The starting design is a 91-residue minibinder that rests two helices against the strands and loops of its target, 2,3,4,5-tetrahydropyridine-2,6-dicarboxylate N-acetyltransferase.

Target: MGKNYVDIENDQGATLRYRKHANGRGLVAHGAKVHPKAHIEAGAYIEPGARIGAGATIARGAWIEPDAVIGEGAHIDAHAHIGQGAAIGDNAHVGVRTEVGAGARIVRGARIGDDETVAAGLTVATNPKGLWLAA

Starting design: DPFVAFAKKVLGLSPENTAKVAKDVADLREKGMKLLISNMGYDLIFAKRADTLEAKKDYVRLMIRRLRVAQQLNPGKVNANGMISAFRELL

Backbone model:
């Protein structure tokens, strides 16, 4: 039986430790707080300080940067990127290959489509039909 | 190879570093590492769209992380040191 963790040296010499999440096998960094009922698919990375609420789904290849907060029941689709310290509200949906910039806030229930970019620091208060501020 | 061509274009790889990437990508494909290569392809899409050099470098760092994870999870079977070296030169 091998180790239940992976140690990766970053470009500043510090070591980052990841463990596979039981529900989905995605990698969760030491210092992240992922609810056991969250589903983290293989290929996803949850970075230190991130918080993932119950029932959230983090799909294949998604990248949740440090200190990001993913609300209960939120759905982060394949290869989406949630920037450092960004907040995704409960039951919000972020589409495939979409980038949510650092510190951006997506209100509860909001739906961001595929291949979108939410600017850093932006608060999205739109209804489920999508971003009014895209472009 | 489509990944190698895209990486060269997006990252501006030197001929020497392109060769390192091509060699390791060929090896990864032979060893069935399709998901790893696909995930890095998406990282390159984000790197291409990045607004700043530092944002682009963050995606390069993510690709290196994926390669190092693959090596630790497949000891003795996966060796991507050439790609890692090529990508580190961009940081």
């Amino acid at each position: 039986m091998g180790k239940n963790y992976v140690d990766i040296e970053n470009d500043q010499g510090a070591t980052l430790r990841y463990r596979k999440h039981a529900n989905g096998r995605g990698l969760v960094a030491h210092g992240a707080k992922v609810h056991p009922k969250a589903h983290i698919e293989a290929g996803a990375y949850i970075e230190p300080g991130a918080r993932i609420g119950a029932g959230a789904t983090i799909a294949r290849g998604a990248w949740i940067e440090p200190d990001a907060v993913i609300g209960e029941g939120a759905h982060i689709d394949a290869h989406a990127h949630i920037g450092q310290g960004a907040a995704i509200g409960d039951n919000a949906h972020v589409g495939v290959r979409t980038e949510v910039g650092a510190g951006a806030r997506i209100v509860r229930g909001a739906r961001i489509g595929d291949d979108e970019t939410v600017a850093a620091g932006l608060t999205v208060a739109t209804n489920p039909k999508g971003l009014w501020l895209a472009a | 190879d489509p990944f190698v061509a895209f990486a060269k274009k997006v990252l501006g790889l030197s001929p020497e570093n392109t060769a390192k990437v091509a060699k390791d990508v060929a090896d990864l494909r032979e060893k069935g590492m399709k998901l790893l290569i696909s995930n890095m392809g998406y990282d390159l899409i984000f790197a291409k769209r990045a607004d700043t050099l530092e944002a682009k470098k963050d995606y390069v760092r993510l690709m290196i992380r994926r390669l190092r994870v693959a090596q630790q999870l497949n000891p003795g079977k996966v060796n991507a040191n050439g790609m890692i070296s090529a990508f580190r030169e961009l940081l």

Binder helix 4 runs across target V6, I8, Y18, Y45 and W63, while helix 3 faces target H79, H81 and R97. All structures here are computed, and each effect comes from comparing predicted interfaces rather than from measurement. Each variant makes one swap in the working design, the best one so far.

## Variant 1: Q72I

Binder Q72, on helix 4, lies against target V6 and hydrogen-bonds to the backbone of target D7. With Q72I, the binder is predicted to bind about as before. Isoleucine keeps the V6 contact and drops the hydrogen bond, which therefore seems dispensable. Q72 stays.

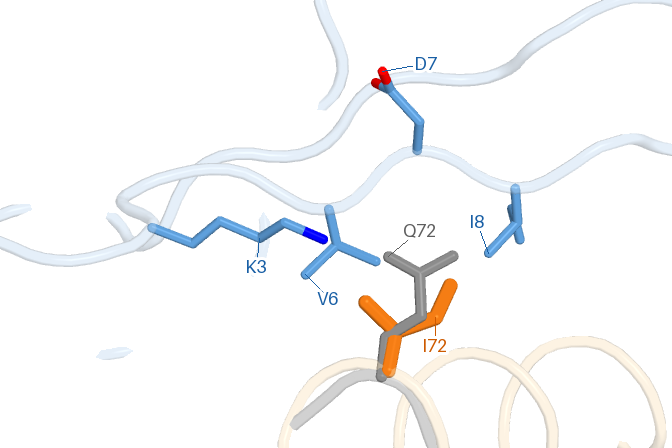
Q72I near target V6 and D7, with the old side chain gray, the new one orange and target residues blue. Each close-up shows one of several predicted models, with close polar atoms joined by dashes; the discussion ignores those that don't recur across predictions.

## Variant 2: F46I

On helix 3, F46 touches target H79, H81, R97 and E99. The modeled swap F46I appears to leave binding essentially unaffected. Isoleucine holds only R97 and E99, but binder D58 and L62 gain contacts with target W63 and Y45 respectively, perhaps compensating. F46 stays.

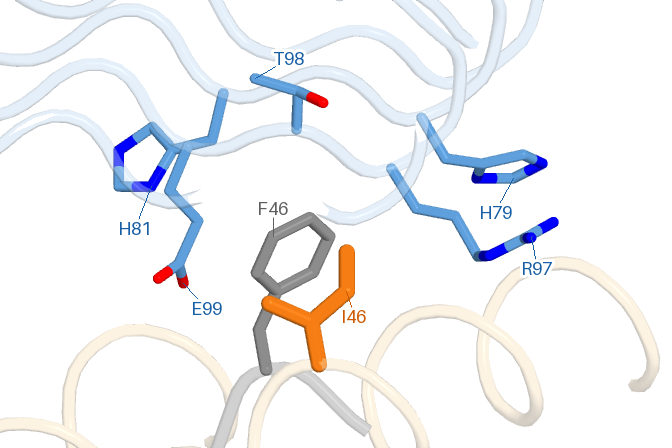
F46I among target H79, H81, R97 and E99.

## Variant 3: Q72K

Q72K puts a positive charge where glutamine meets target V6 and the D7 backbone. This variant is computed to be about as effective a binder as the working design, and is not kept. Lysine touches V6 without the hydrogen bond, again suggesting a tolerant position.

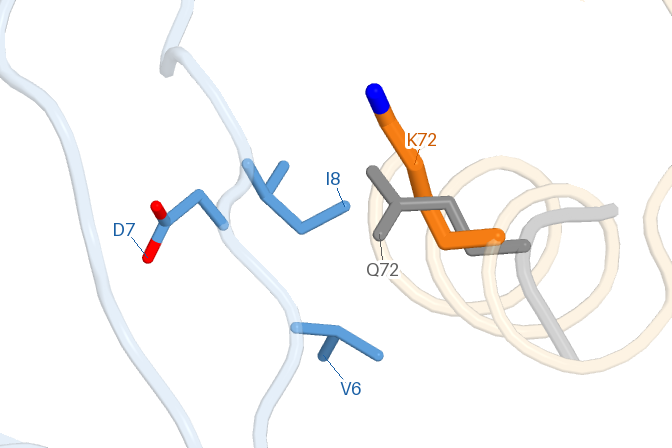
Q72K beside target V6, D7 and I8.

## Variant 4: Y42N

The ring of Y42, on helix 3, rests on target H79 and R97. With Y42N, the binder is predicted to bind more readily. Asparagine keeps both contacts and adds a hydrogen bond to H79, so a compact polar group probably suits this polar patch. Y42N is carried forward.

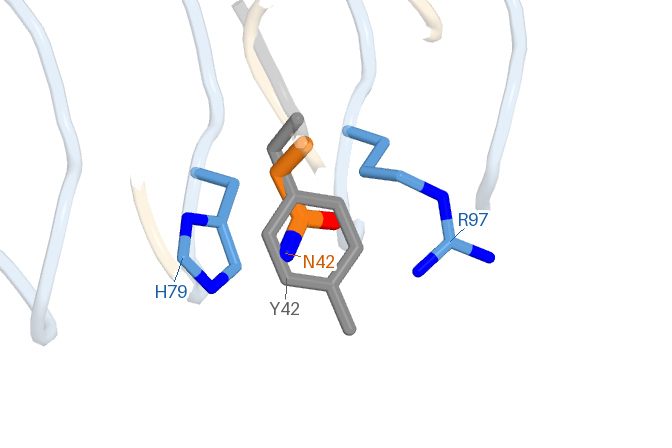
Y42N facing target H79 and R97.

## Variant 5: R68Q

R68, on helix 4, leans on target I8. Modeled here is R68Q, which appears to enhance binding and is kept. Glutamine still touches I8, while binder Y59 loses its hydrogen bond to target E99. The contacts do not explain the gain.

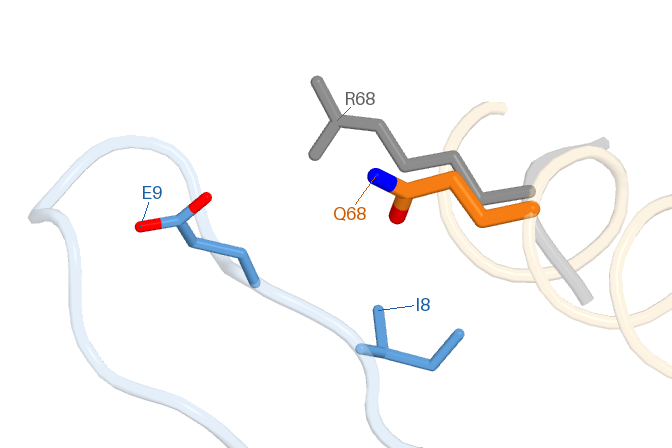
R68Q next to target I8 and E9.

## Variant 6: R65V

R65, on helix 4, touches target I8, Y18 and Y45, hydrogen-bonds to Y18 and forms a salt bridge with target E47. R65V is predicted to be a far weaker binder and is dropped. The variant cannot be placed reliably on the target; valine is probably too short to span these partners.

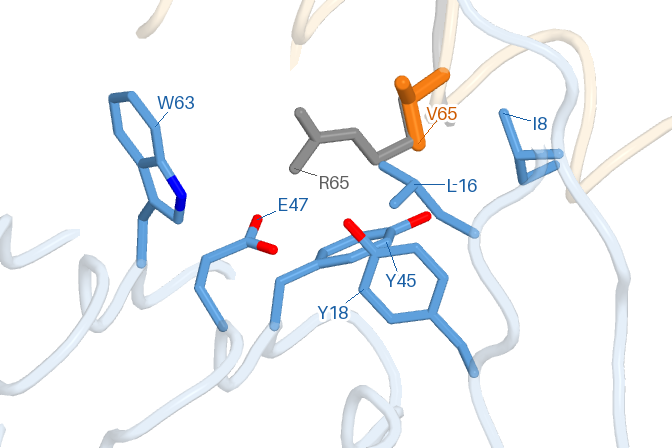
R65V with target I8, Y18, Y45 and E47.

## Variant 7: R66M

Neighboring binder R66 hydrogen-bonds to the target backbone at G43 and G61 and lies against target Y45. With R66M, the binder is expected to bind less readily. Methionine preserves the Y45 contact, but its side chain cannot donate hydrogen bonds, the likely cost. R66 stays.

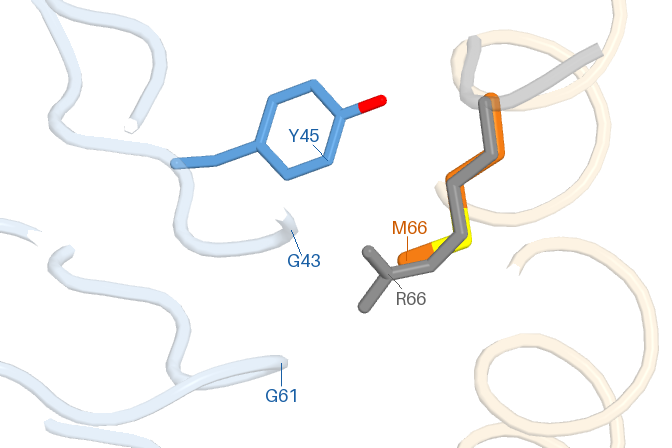
R66M near target G43, Y45 and G61.

## Variant 8: R65K

R65K shortens the positive side chain that engages target I8, Y18, Y45 and E47. In the model it greatly enhances binding, and it joins the working design. Lysine makes the same contacts, hydrogen bond and salt bridge included, so these do not explain the gain. Its slimmer tip may fit better by the tyrosines.

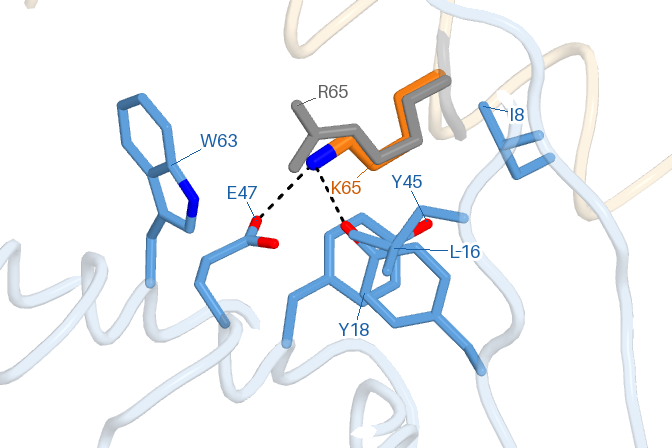
R65K among target I8, Y18, Y45 and E47.

## Variant 9: R61Y

R61, on helix 4, forms a salt bridge with target D11. Relative to the working design, R61Y is a weaker predicted binder. Tyrosine only grazes target N10 and D11, suggesting that the charge pair matters. R61 stays.

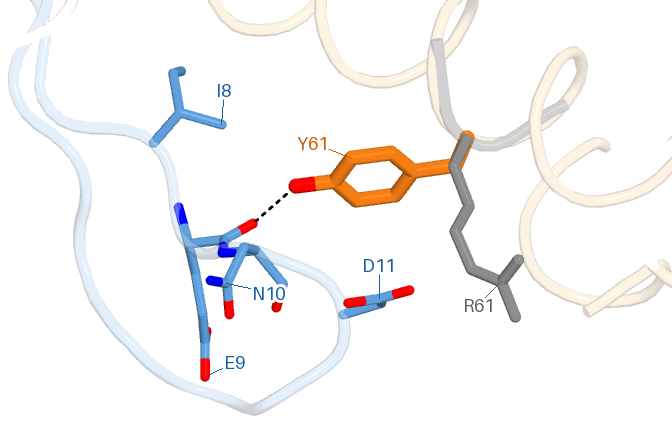
R61Y beside target N10 and D11.

## Variant 10: Q68N

Binder Q68 rests on target I8, and Q68N shortens it by one methylene. The binder is now predicted to bind less readily. Asparagine hardly reaches I8, so the position probably needs glutamine's length. Q68 stays.

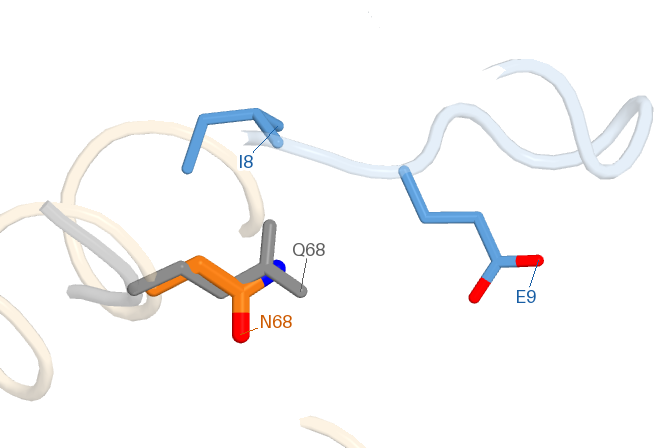
Q68N near target I8 and E9.

## Variant 11: L73K

L73, on helix 4, sits against target V6 and K20. The modeled swap L73K appears to impair binding severely and is dropped. No dependable binding arrangement emerges. A plausible reason is that lysine weakens a nonpolar contact and brings positive charge close to K20.

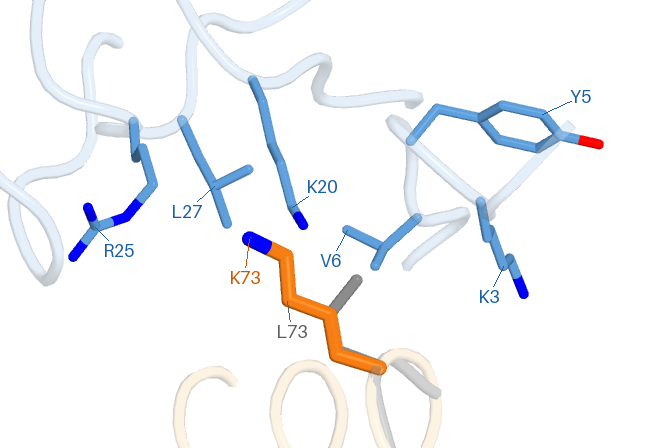
L73K laid onto the earlier design's pose, near target V6, K20 and L27.

## Variant 12: Q72K

Q72K returns in the updated working design, where Q72 hydrogen-bonds to target K3 besides meeting V6 and the D7 backbone. It is computed to be a roughly equal binder. Lysine retains only V6, so those hydrogen bonds seem to add little. Q72 stays.

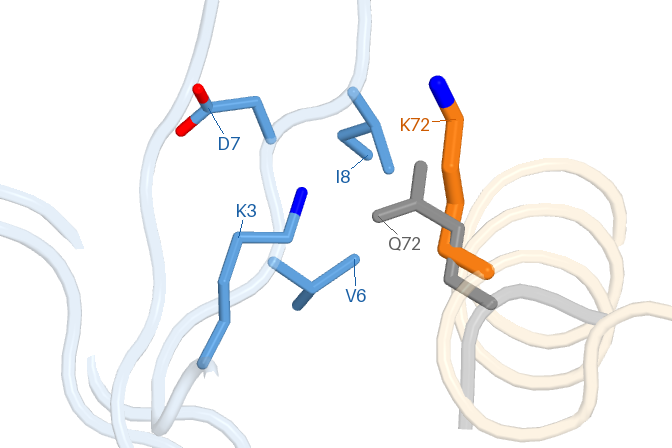
Q72K with target K3, V6 and D7.

## Variant 13: K65Q

Binder K65 reaches across target I8, Y18 and Y45 to pair with E47. With K65Q, the binder is predicted to bind far less readily, and its placement becomes uncertain. Glutamine lacks the charge and has a shorter nonpolar stretch, either of which may contribute. K65 stays.

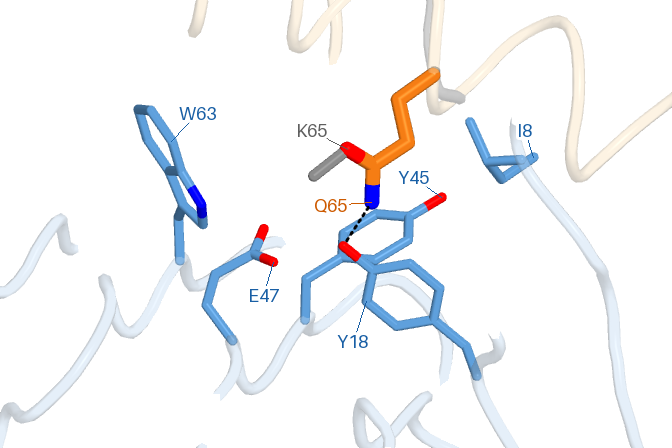
K65Q near target I8, Y18, Y45 and E47.

## Variant 14: N39D

N39, on helix 3, merely brushes target G43, G61 and H79. When N39D is modeled, it appears to enhance binding, and it is kept. Aspartate forms a salt bridge with target R60 and settles against H79. Binder L35 also meets R60, and binder N42 gains a hydrogen bond to target R97. Negative charge probably complements this basic patch.

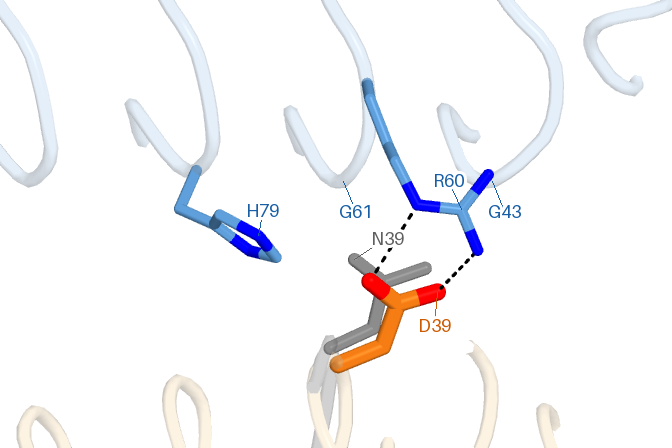
N39D with target G43, R60, G61 and H79.

## Variant 15: F46M

Binder F46 now contacts target H79, H81 and R97. F46M is predicted to be a stronger binder and is carried forward. Methionine touches only R97, but binder R49 reaches target D115, despite nearing the positive R97, and binder D58 meets target W63. A flexible side chain may let its neighbors settle in a way that phenylalanine and branched isoleucine do not.

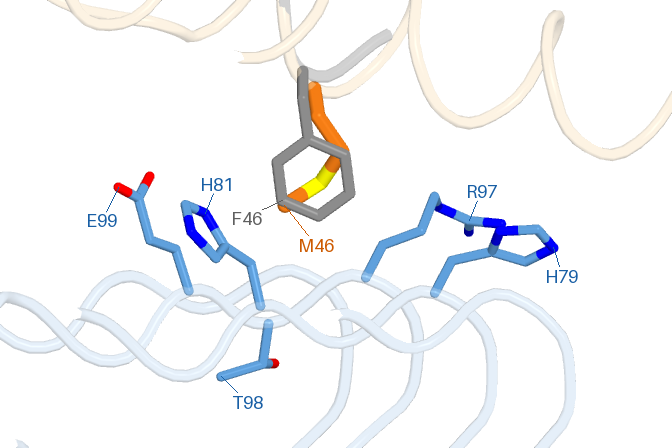
F46M facing target H79, H81 and R97.

## Variant 16: V69T

V69, on helix 4, nestles among target V6, I8, L27 and Y45. With V69T, the binder is expected to bind more readily, and the swap is kept. Threonine trades those contacts for a hydrogen bond to Y45, and binder K65 gains a backbone hydrogen bond with the same tyrosine. Satisfying the tyrosine's hydroxyl may outweigh the lost packing.

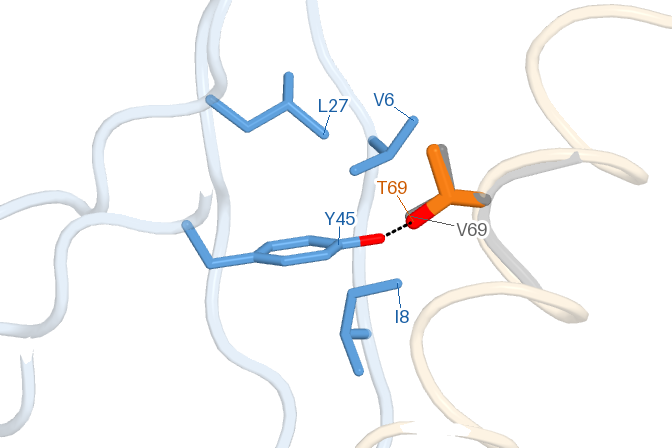
V69T among target V6, I8, L27 and Y45.

## Variant 17: T69D

Binder T69 hydrogen-bonds to target Y45. The modeled swap T69D appears to impair binding greatly. Aspartate still bonds to Y45, but binder K65 loses its packing against target Y18 and its backbone bond with Y45. A charge is probably costly in these nonpolar surroundings. T69 stays.

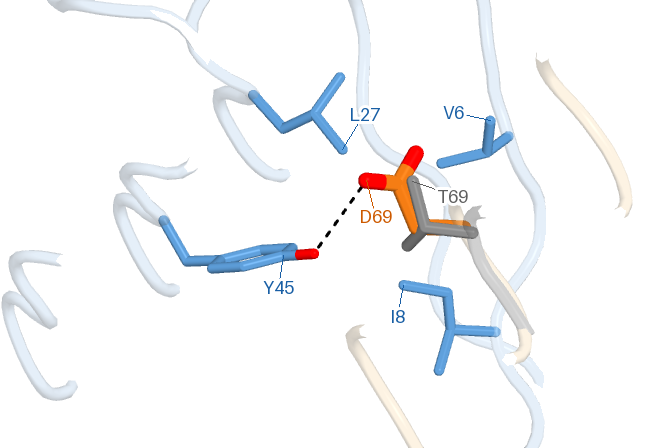
T69D near target V6, I8, L27 and Y45.

## Variant 18: K65M

K65M removes the amine that bonds to target Y18 and E47, on a side chain that also touches target I8 and Y45. It is predicted to bind about as well as the working design. Methionine keeps the packing against I8, Y18 and Y45 and the backbone bond with Y45. A long, slender, largely nonpolar chain thus seems more important than charge, though a new salt bridge between binder R88 and target E9 may compensate. K65 stays.

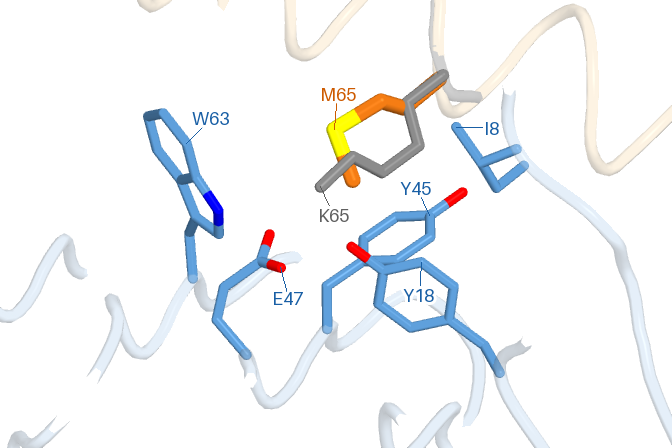
K65M with target I8, Y18, Y45 and E47.

## Variant 19: L62V

L62, on helix 4, spans target Y45 and W63. With L62V, the binder is predicted to bind less readily. Valine touches only W63 and is probably too short to reach both rings. L62 stays.

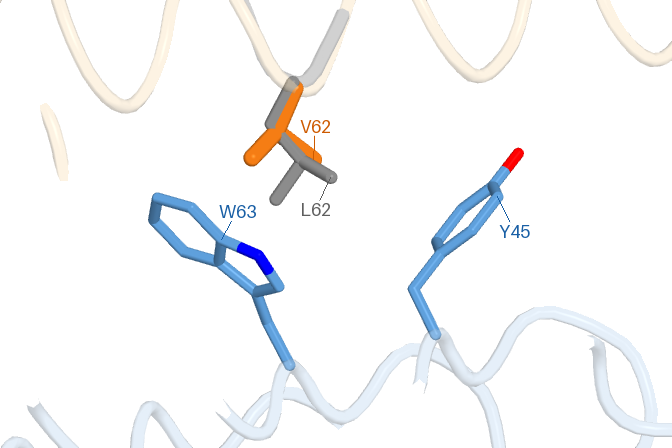
L62V beside target Y45 and W63.

## What the target wants

The best design overall is variant 16, which carries N39D, Y42N, F46M, R65K, R68Q and V69T. Its interface is confidently modeled, and it is predicted to bind far better than the start.

Final design: DPFVAFAKKVLGLSPENTAKVAKDVADLREKGMKLLISDMGNDLIMAKRADTLEAKKDYVRLMIKRLQTAQQLNPGKVNANGMISAFRELL

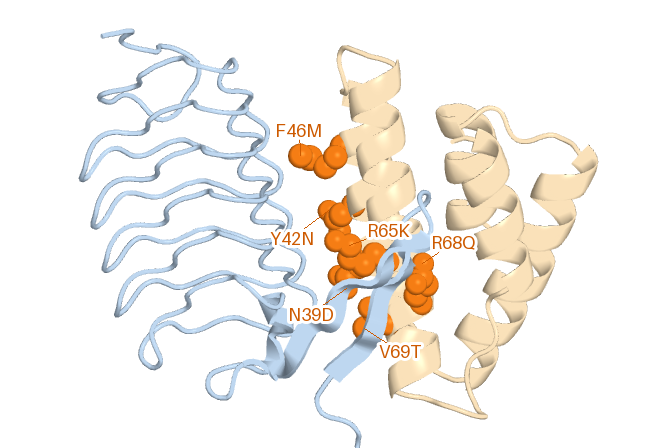
The final complex, with the target pale blue, the binder pale orange and side chains that differ from the start as orange spheres.

On binder helix 4, the predictions favor side chains that fit around target I8, Y18, Y45 and W63: lysine or methionine at 65, leucine at 62, glutamine at 68 and a small, neutral hydrogen-bonding threonine at 69. They also favor arginine at 61 for target D11, arginine at 66 for the target backbone, and leucine at 73 for target V6 and K20. Position 72 tolerates glutamine, isoleucine or lysine.

On binder helix 3, which faces target R60, H79 and R97, they favor aspartate at 39, asparagine at 42 and flexible methionine at 46. The choices to avoid, with the largest predicted losses, are valine or glutamine at 65, negative aspartate at 69 and positive lysine at 73.